# Reading a nanobody's interface with HigA

A tryptophan on a helix is the only aromatic residue in the site studied here. The target is a bacterial addiction module antidote protein of the HigA family, and the binder is a nanobody. All structures and binding outcomes described here come from computation, not measurement.

Target sequence: MTRMHNPPHPGETLREDVLPALGLNVTAAAEQLRVTRAALSRVLNGRAAISPEMALRIEGWLGIENGGRADTWLSQQAAYDLWKARKAGAPKVTKASIAQSTSAA

Starting nanobody: QVQLQESGGGLVQAGGSLRLSCAASGYTYSIFYTGWYRQAPGKEREFVAAIWRAGSTNYADSVKGRFTISRDNAKNTVYLQMNSLKPEDTAVYYCAALASIGELFARYWGQGTQVTVSS

Structure prediction before any mutation:
Amino acid sequence: MTRMHNPPHPGETLREDVLPALGLNVTAAAEQLRVTRAALSRVLNGRAAISPEMALRIEGWLGIENGGRADTWLSQQAAYDLWKARKAGAPKVTKASIAQSTSAA
Amino acid sequence: QVQLQESGGGLVQAGGSLRLSCAASGYTYSIFYTGWYRQAPGKEREFVAAIWRAGSTNYADSVKGRFTISRDNAKNTVYLQMNSLKPEDTAVYYCAALASIGELFARYWGQGTQVTVSS
């Protein structure tokens, strides 16, 4: 997987690009996705992560050819979360002692 | 990576027409969305039009019936035909693409092209 510098938040992509391109406000998009407006709003504003269920709804909604692959939306959420965690500073840990495997001849 | 280059902007009289081009290069097969946005002085950037990989299109209400987005896949170029231009269409127009790079999205922007509509 190619690491991205400053990956976009997936909710921002939905809010800034996808919804306008579909001509939908939050209420209409929530109706199509069959979720509450509040649930969708939390995702759009970065207050909730894209869950596997939401990712599958997006896949059915946009279709695979239009960037709707569920695994892509989940991976994007994970990449953003990790990037944000790295920016906040990696936690201090004790490095594990890992023995090198010895091959049998 | 994807690179986008806009062209076709300029000065035009009200009622006139312009065609903007957004030429894409690099990993263009990964693009699933190309959109046009505009930003007028002192205003926030706003959505204008989009075309999806599957070919469906959508437009902001302020440009419906006047603007048409289209795509030439052989040239990796998206066009915005702007007819019946009004002074309020004056803005810098940007194209943007969303692309799947590996298992992630990336958004790419062009540099922008100025459109000025005189009365």
């Amino acid at each position: 997987m190619t690491r991205m510098h400053n990956p976009p938040h997936p909710g921002e992509t939905l809010r800034e690009d996808v919804l306008p391109a579909l001509g939908l406000n939050v209420t209409a998009a929530a109706e199509q996705l069959r979720v509450t407006r509040a649930a969708l709003s939390r995702v759009l504003n970065g207050r909730a992560a894209i869950s596997p269920e939401m990712a599958l709804r997006i896949e059915g909604w946009l279709g695979i050819e239009n960037g709707g692959r569920a695994d892509t939306w989940l991976s994007q959420q994970a990449a953003y979360d990790l990037w944000k965690a790295r920016k906040a500073g990696a936690p201090k840990v004790t490095k594990a002692s890992i023995a090198q495997s010895t091959s049998a001849a | 990576q994807v690179q986008l280059q806009e062209s076709g902007g300029g000065l035009v009289q009200a009622g006139g027409s312009l065609r903007l081009s957004c030429a894409a290069s690099g990993y263009t097969y990964s693009i699933f969305y190309t959109g046009w946005y505009r930003q007028a002085p002192g205003k926030e950037r706003e959505f204008v039009a989009a075309i999806w990989r599957a070919g469906s299109t959508n437009y902001a209400d302020s440009v419906k019936g006047r603007f048409t987005i289209s795509r030439d896949n052989a040239k990796n170029t998206v066009y915005l035909q702007m007819n019946s231009l009004k002074p309020e269409d004056t803005a810098v127009y940007y194209c943007a693409a969303l692309a799947s790079i590996g298992e992630l999205f990336a958004r790419y922007w062009g540099q922008g092209t100025q459109v000025t509509v005189s009365s």

Residues are numbered sequentially along each chain, not by an antibody scheme. Every mutation is in the binder, and each trial is built on and compared with the best design so far.

## CDR3 and the helix around target Trp73

Is binding preserved in the Glu103→Gln variant? Yes, it is predicted to be essentially preserved. This CDR3 glutamate only grazes target Asp71, Thr72 and Ser75, and glutamine grazes the latter two. Such a marginal contact probably makes the charge unimportant, and Glu103 stays.

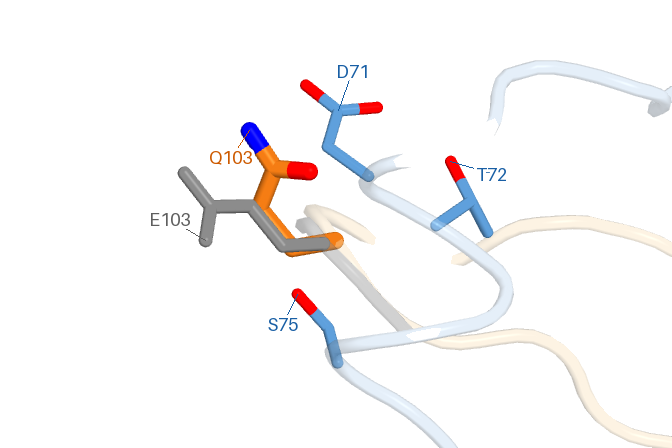
Glu103→Gln beside target Asp71, Thr72 and Ser75, with the old side chain gray, the new one orange and target residues blue. These views use one predicted model apiece and draw its polar contacts as dashes; a bond that most other predictions lack is treated as absent in the text.

Does Phe105→His deserve priority? Not particularly, as predicted binding is about the same. Both rings rest on target Thr72 and Trp73, with a backbone hydrogen bond to Gln76. Histidine gives up packing against Gln76 but bonds to the target's Gly67 backbone, which may be an even trade. Phe105 stays.

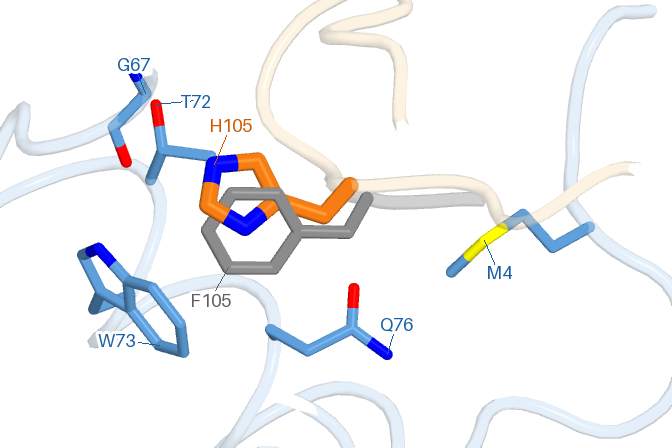
Phe105→His with target Gly67, Thr72, Trp73 and Gln76.

## CDR1 and CDR2 at target Ala21 and Asn66

How would Phe32→Asn change the interaction? It is predicted to strengthen it greatly. Either CDR1 residue lies against target Asn66 and Gly67, so the contact changes are elsewhere. Binder Tyr33 gains hydrogen bonds to target Asp17, and the backbone of binder Arg53 bonds to target Asn66, while binder Tyr37, Asn58 and Leu104 give up some contacts. A smaller, polar side chain may let its neighbors settle against this polar loop. Asn32 is carried forward.

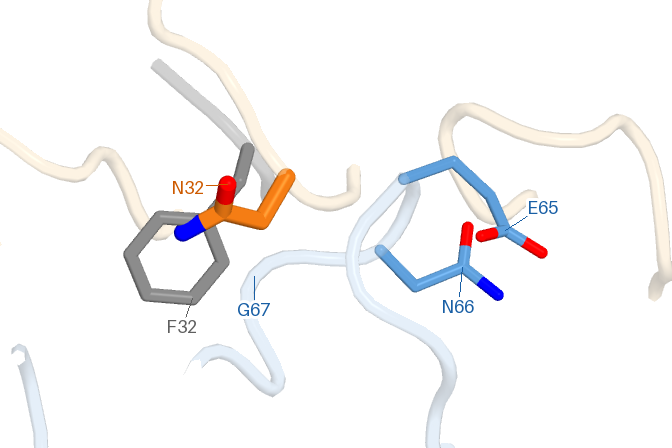
Phe32→Asn with target Glu65, Asn66 and Gly67.

Should the Ala50→Val variant bind worse than the best design so far? Yes, it is predicted to bind far worse. Ala50 in CDR2 sits against target Ala21. The valine variant cannot be placed reliably on the target, so its contacts are unknown, but there may be no room for a branched side chain. Ala50 stays.

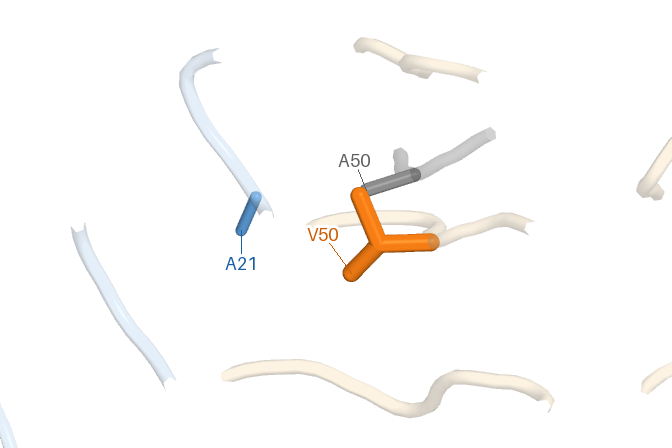
Ala50→Val with target Ala21.

Before Tyr33→Leu and Ala54→Ser go on an order sheet together, do they hurt binding? No, they are predicted to help. In CDR1, leucine loses tyrosine's hydrogen bonds to target Asp17 but still lies against Asp17 and Ala21. In CDR2, serine keeps the backbone bond to target Asn66 and also bonds to it through its hydroxyl. Either mutation could account for the gain, and both are carried forward.

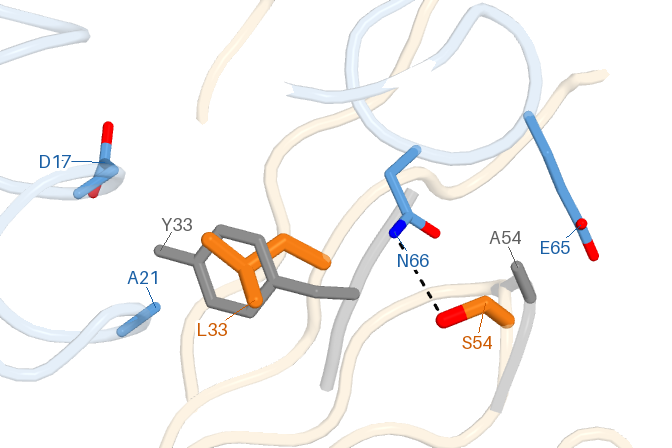
Tyr33→Leu and Ala54→Ser with target Asp17, Ala21, Glu65 and Asn66.

Which bin fits Ser54→His: stronger binder, weaker binder or no change? Weaker binder, by prediction. Histidine keeps the hydrogen bonds to target Asn66 and adds packing, but binder Asn32 loses its bond to that residue's backbone. The larger ring may disturb the fit next door. Ser54 stays.

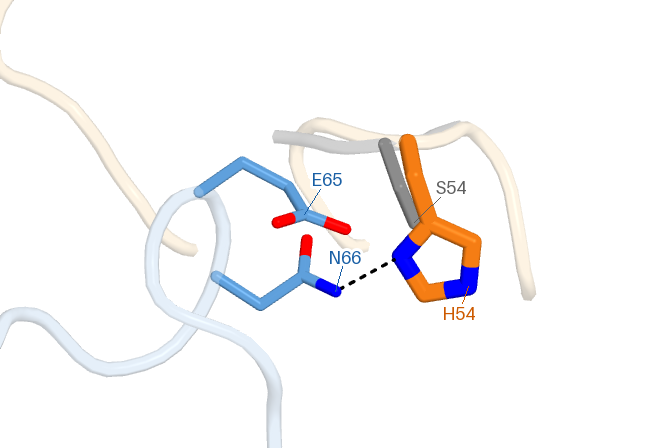
Ser54→His with target Glu65 and Asn66.

## CDR2 and CDR3 across the site

Is binding preserved when Ala50→Thr is combined with Phe105→Gln? No, predicted binding is sharply reduced. Threonine still touches target Ala21. Glutamine still meets target Thr72 and Trp73, but the backbone bond to Gln76 disappears. Threonine branches like valine, so crowding at position 50 is plausible, though its effect cannot be separated from the loss of the ring at 105. Neither mutation is kept.

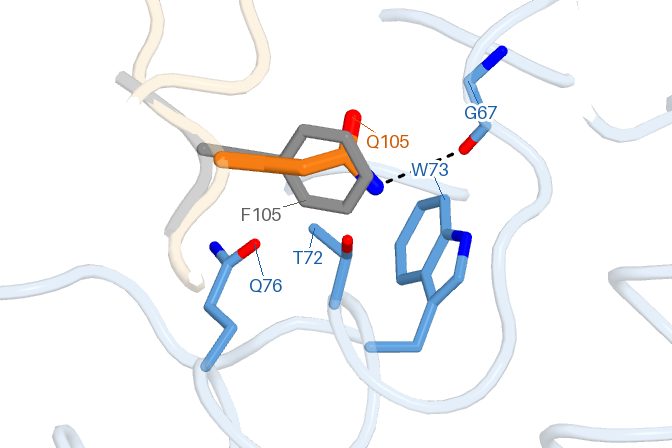
Phe105→Gln with target Gly67, Thr72, Trp73 and Gln76.

Should Arg53→Leu be prioritized when choosing binders to make? No, predicted binding falls. Leucine in this CDR2 position still leans on target Glu65, but the backbone bond to Asn66 is lost, as is the bond from binder Trp52 to the target's Ala21 backbone. An acidic neighbor may also suit arginine better than a hydrocarbon. Arg53 stays.

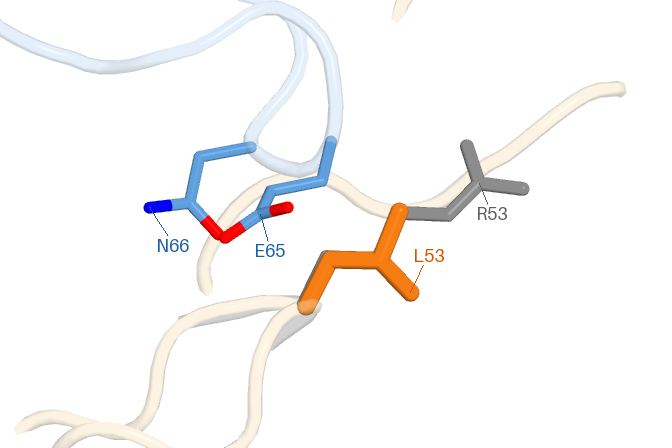
Arg53→Leu with target Glu65 and Asn66.

What would Trp52→Asn do to the interaction? It is expected to weaken it. The CDR2 tryptophan spans target Val18, Ala21, Leu22 and Asn66 and hydrogen-bonds to the Ala21 backbone. Asparagine reaches only Asn66, presumably leaving the helix's hydrophobic patch poorly covered. Trp52 stays.

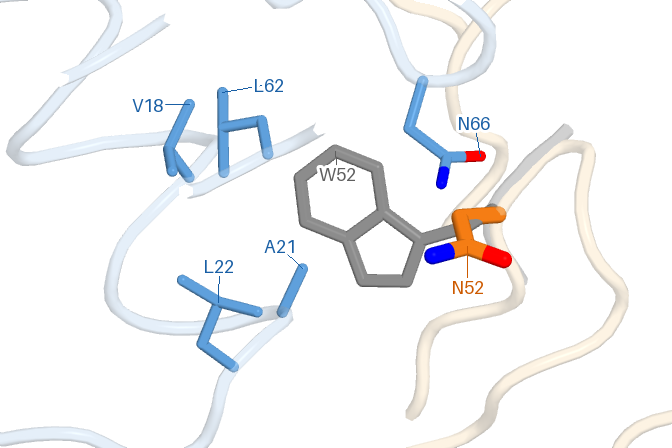
Trp52→Asn with target Val18, Ala21, Leu22 and Asn66.

## Along the CDR3 loop

Is the Gly102→Gln variant expected to bind worse than the best design so far? No, it is predicted to bind better. Neither residue makes a lasting target contact, so direct contacts do not explain the gain. Elsewhere, binder Glu103 forms a salt bridge with target Arg69, and binder Arg53 bonds to the target's Glu65 backbone, but both also appear in the unfavorable Trp52→Asn trial. Replacing a flexible glycine may steady CDR3. Gln102 is carried forward.

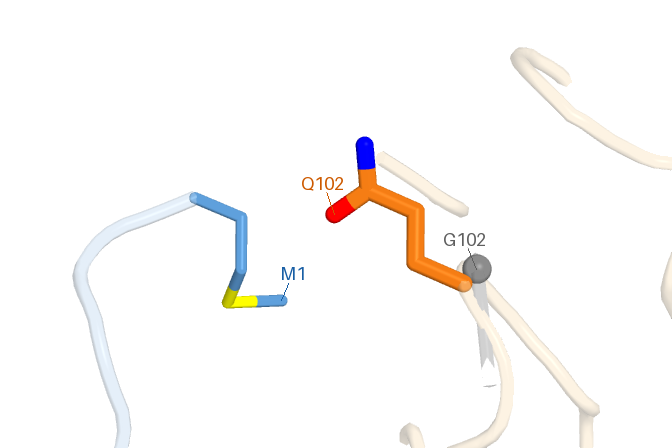
Gly102→Gln with target Met1.

Would ordering Arg107→Tyr come at a cost to binding? Yes, predicted binding suffers. Arginine forms a salt bridge with target Asp17, whereas tyrosine lies against target Pro8 and Thr13 and hydrogen-bonds to Thr13. These new contacts apparently do not repay the lost charge pair. Arg107 stays.

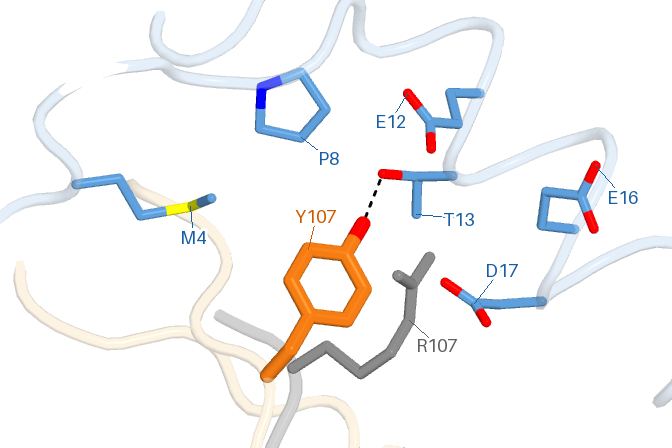
Arg107→Tyr with target Pro8, Thr13 and Asp17.

## The binder's aromatic side chains

Does Trp52→Ser sort as stronger, weaker or unchanged? It sorts as far weaker in the prediction. Serine hydrogen-bonds to target Asn66 but has none of tryptophan's contact with Val18, Ala21 and Leu22. As with asparagine, a small polar group seems a poor substitute for a broad ring. Trp52 stays.

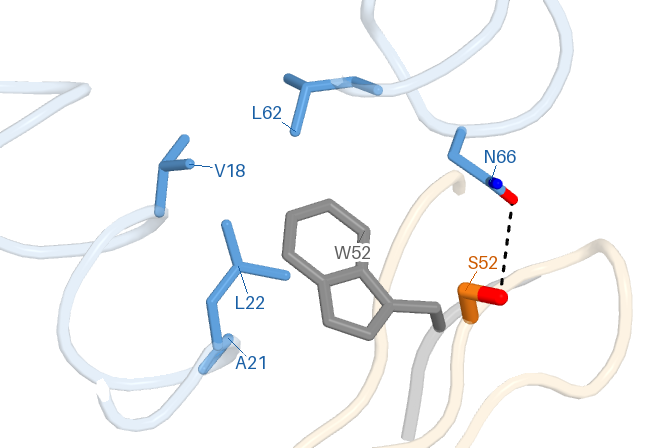
Trp52→Ser with target Val18, Ala21, Leu22 and Asn66.

Does binding hold up with Trp52→Tyr and Phe105→Leu together? No, it is predicted to drop steeply. Tyrosine still covers target Ala21, Leu22 and Asn66, but it no longer packs against Val18, and its hydrogen bond moves from the Ala21 backbone to that of Val18. Leucine retains phenylalanine's contacts with target Thr13, Thr72, Trp73 and Gln76. Such modest contact changes do not explain so large a loss, and neither mutation can be singled out. Both are dropped.

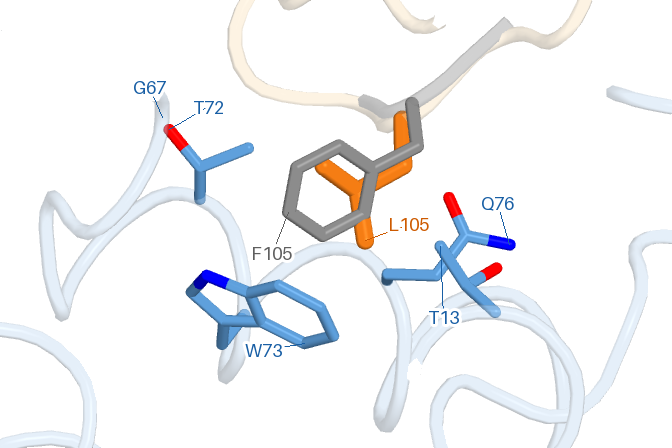
Phe105→Leu with target Thr13, Thr72, Trp73 and Gln76.

## The target loop from Glu65 to Gly67

Is Arg53→Ser with Ser54→Tyr a pair to prioritize? No, computed binding falls a long way. Serine at 53 keeps the bond to the target's Glu65 backbone but loses the packing there and the backbone bond to Asn66. Tyrosine at 54 touches Asn66 without hydrogen-bonding to it. Together they probably loosen CDR2's hold on the loop, and neither is kept.

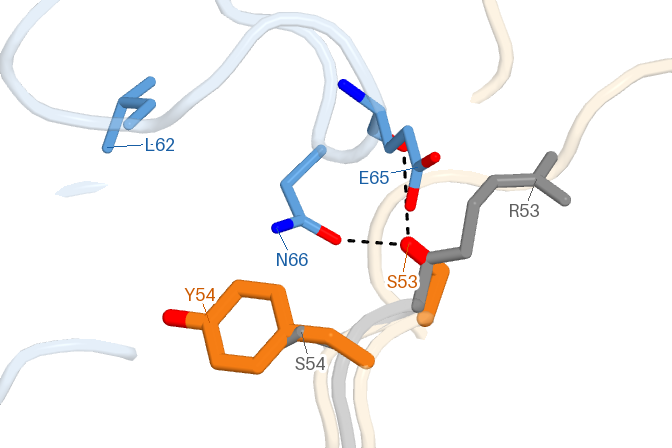
Arg53→Ser and Ser54→Tyr with target Leu62, Glu65 and Asn66.

How would Asn32→Thr with Ser54→Gln alter the interaction? The pair is predicted to weaken it greatly. Threonine meets target Asn66 but no longer Gly67, and glutamine only brushes Asn66, without serine's hydrogen bonds. Binder Arg53 also comes away from target Glu65. This fits a preference for a small residue at 54, although threonine may share the blame. Neither is kept.

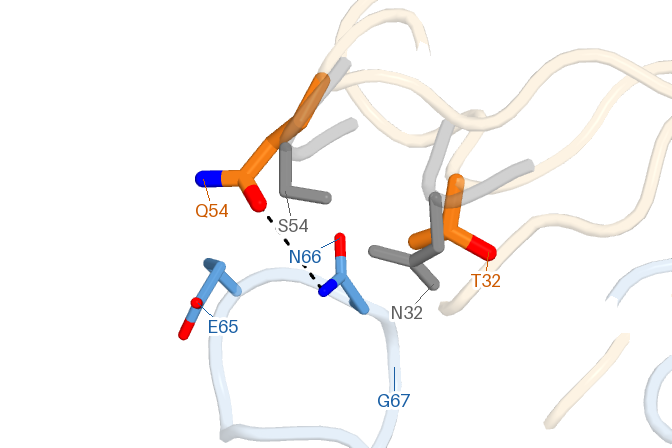
Asn32→Thr and Ser54→Gln with target Glu65, Asn66 and Gly67.

## CDR3 near target Arg69 and Ser75

Where does Glu103→Gly with Leu104→Ile belong: stronger, weaker or no change? The prediction is essentially no change. Glycine gives up the salt bridge to target Arg69 and the hydrogen bond to Thr72. Isoleucine keeps leucine's contact with target Ser75 and Gln76 and adds Met4. Either the polar contacts are worth little, or the mutations offset each other. Glu103 and Leu104 stay.

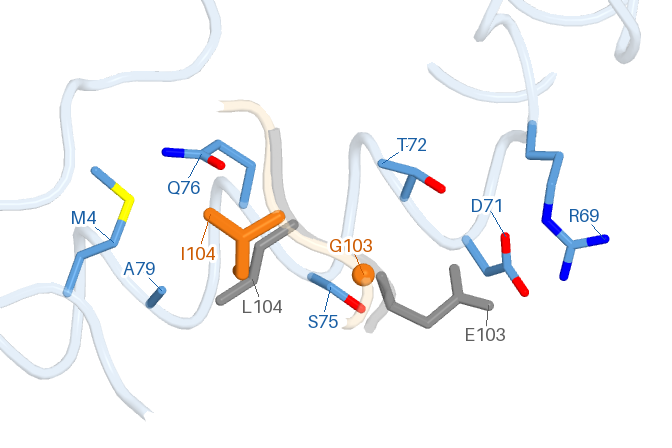
Glu103→Gly and Leu104→Ile with target Met4, Arg69, Thr72, Ser75 and Gln76.

## The whole interface

The best design overall carries Phe32→Asn, Tyr33→Leu, Ala54→Ser and Gly102→Gln. It is predicted to bind far better than the starting nanobody, and its interface is modeled with confidence.

Final sequence: QVQLQESGGGLVQAGGSLRLSCAASGYTYSINLTGWYRQAPGKEREFVAAIWRSGSTNYADSVKGRFTISRDNAKNTVYLQMNSLKPEDTAVYYCAALASIQELFARYWGQGTQVTVSS

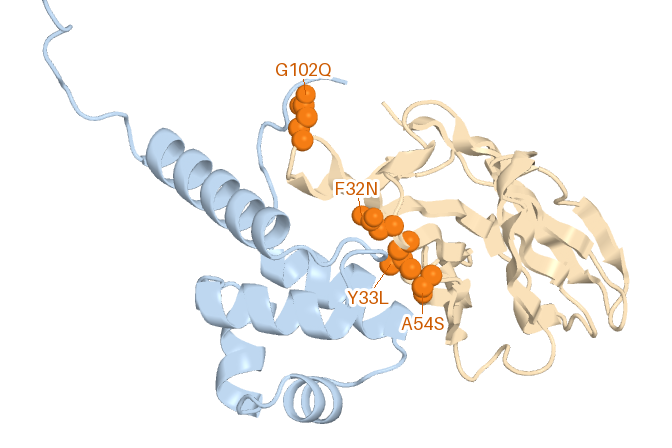
The final complex, with the target pale blue, the binder pale orange and side chains that differ from the start as orange spheres.

At the target's Val18, Ala21 and Leu22 patch, the predictions favor a broad tryptophan at binder position 52 beside a small alanine at 50. At the target's Glu65 to Gly67 loop, they favor asparagine over phenylalanine at 32, arginine at 53 and a small residue such as serine at 54. Target Asp17 is well matched by a positive arginine at 107, with leucine accepted at 33.

Against target Thr72 and Trp73, the predictions accept either phenylalanine or histidine at 105, while nonaromatic replacements appear only in unfavorable pairs. They favor glutamine over glycine at 102 and tolerate change at 103 and 104. They argue against branching at 50, small polar residues at 52, leucine at 53, bulk at 54 and trading away the salt bridge at 107.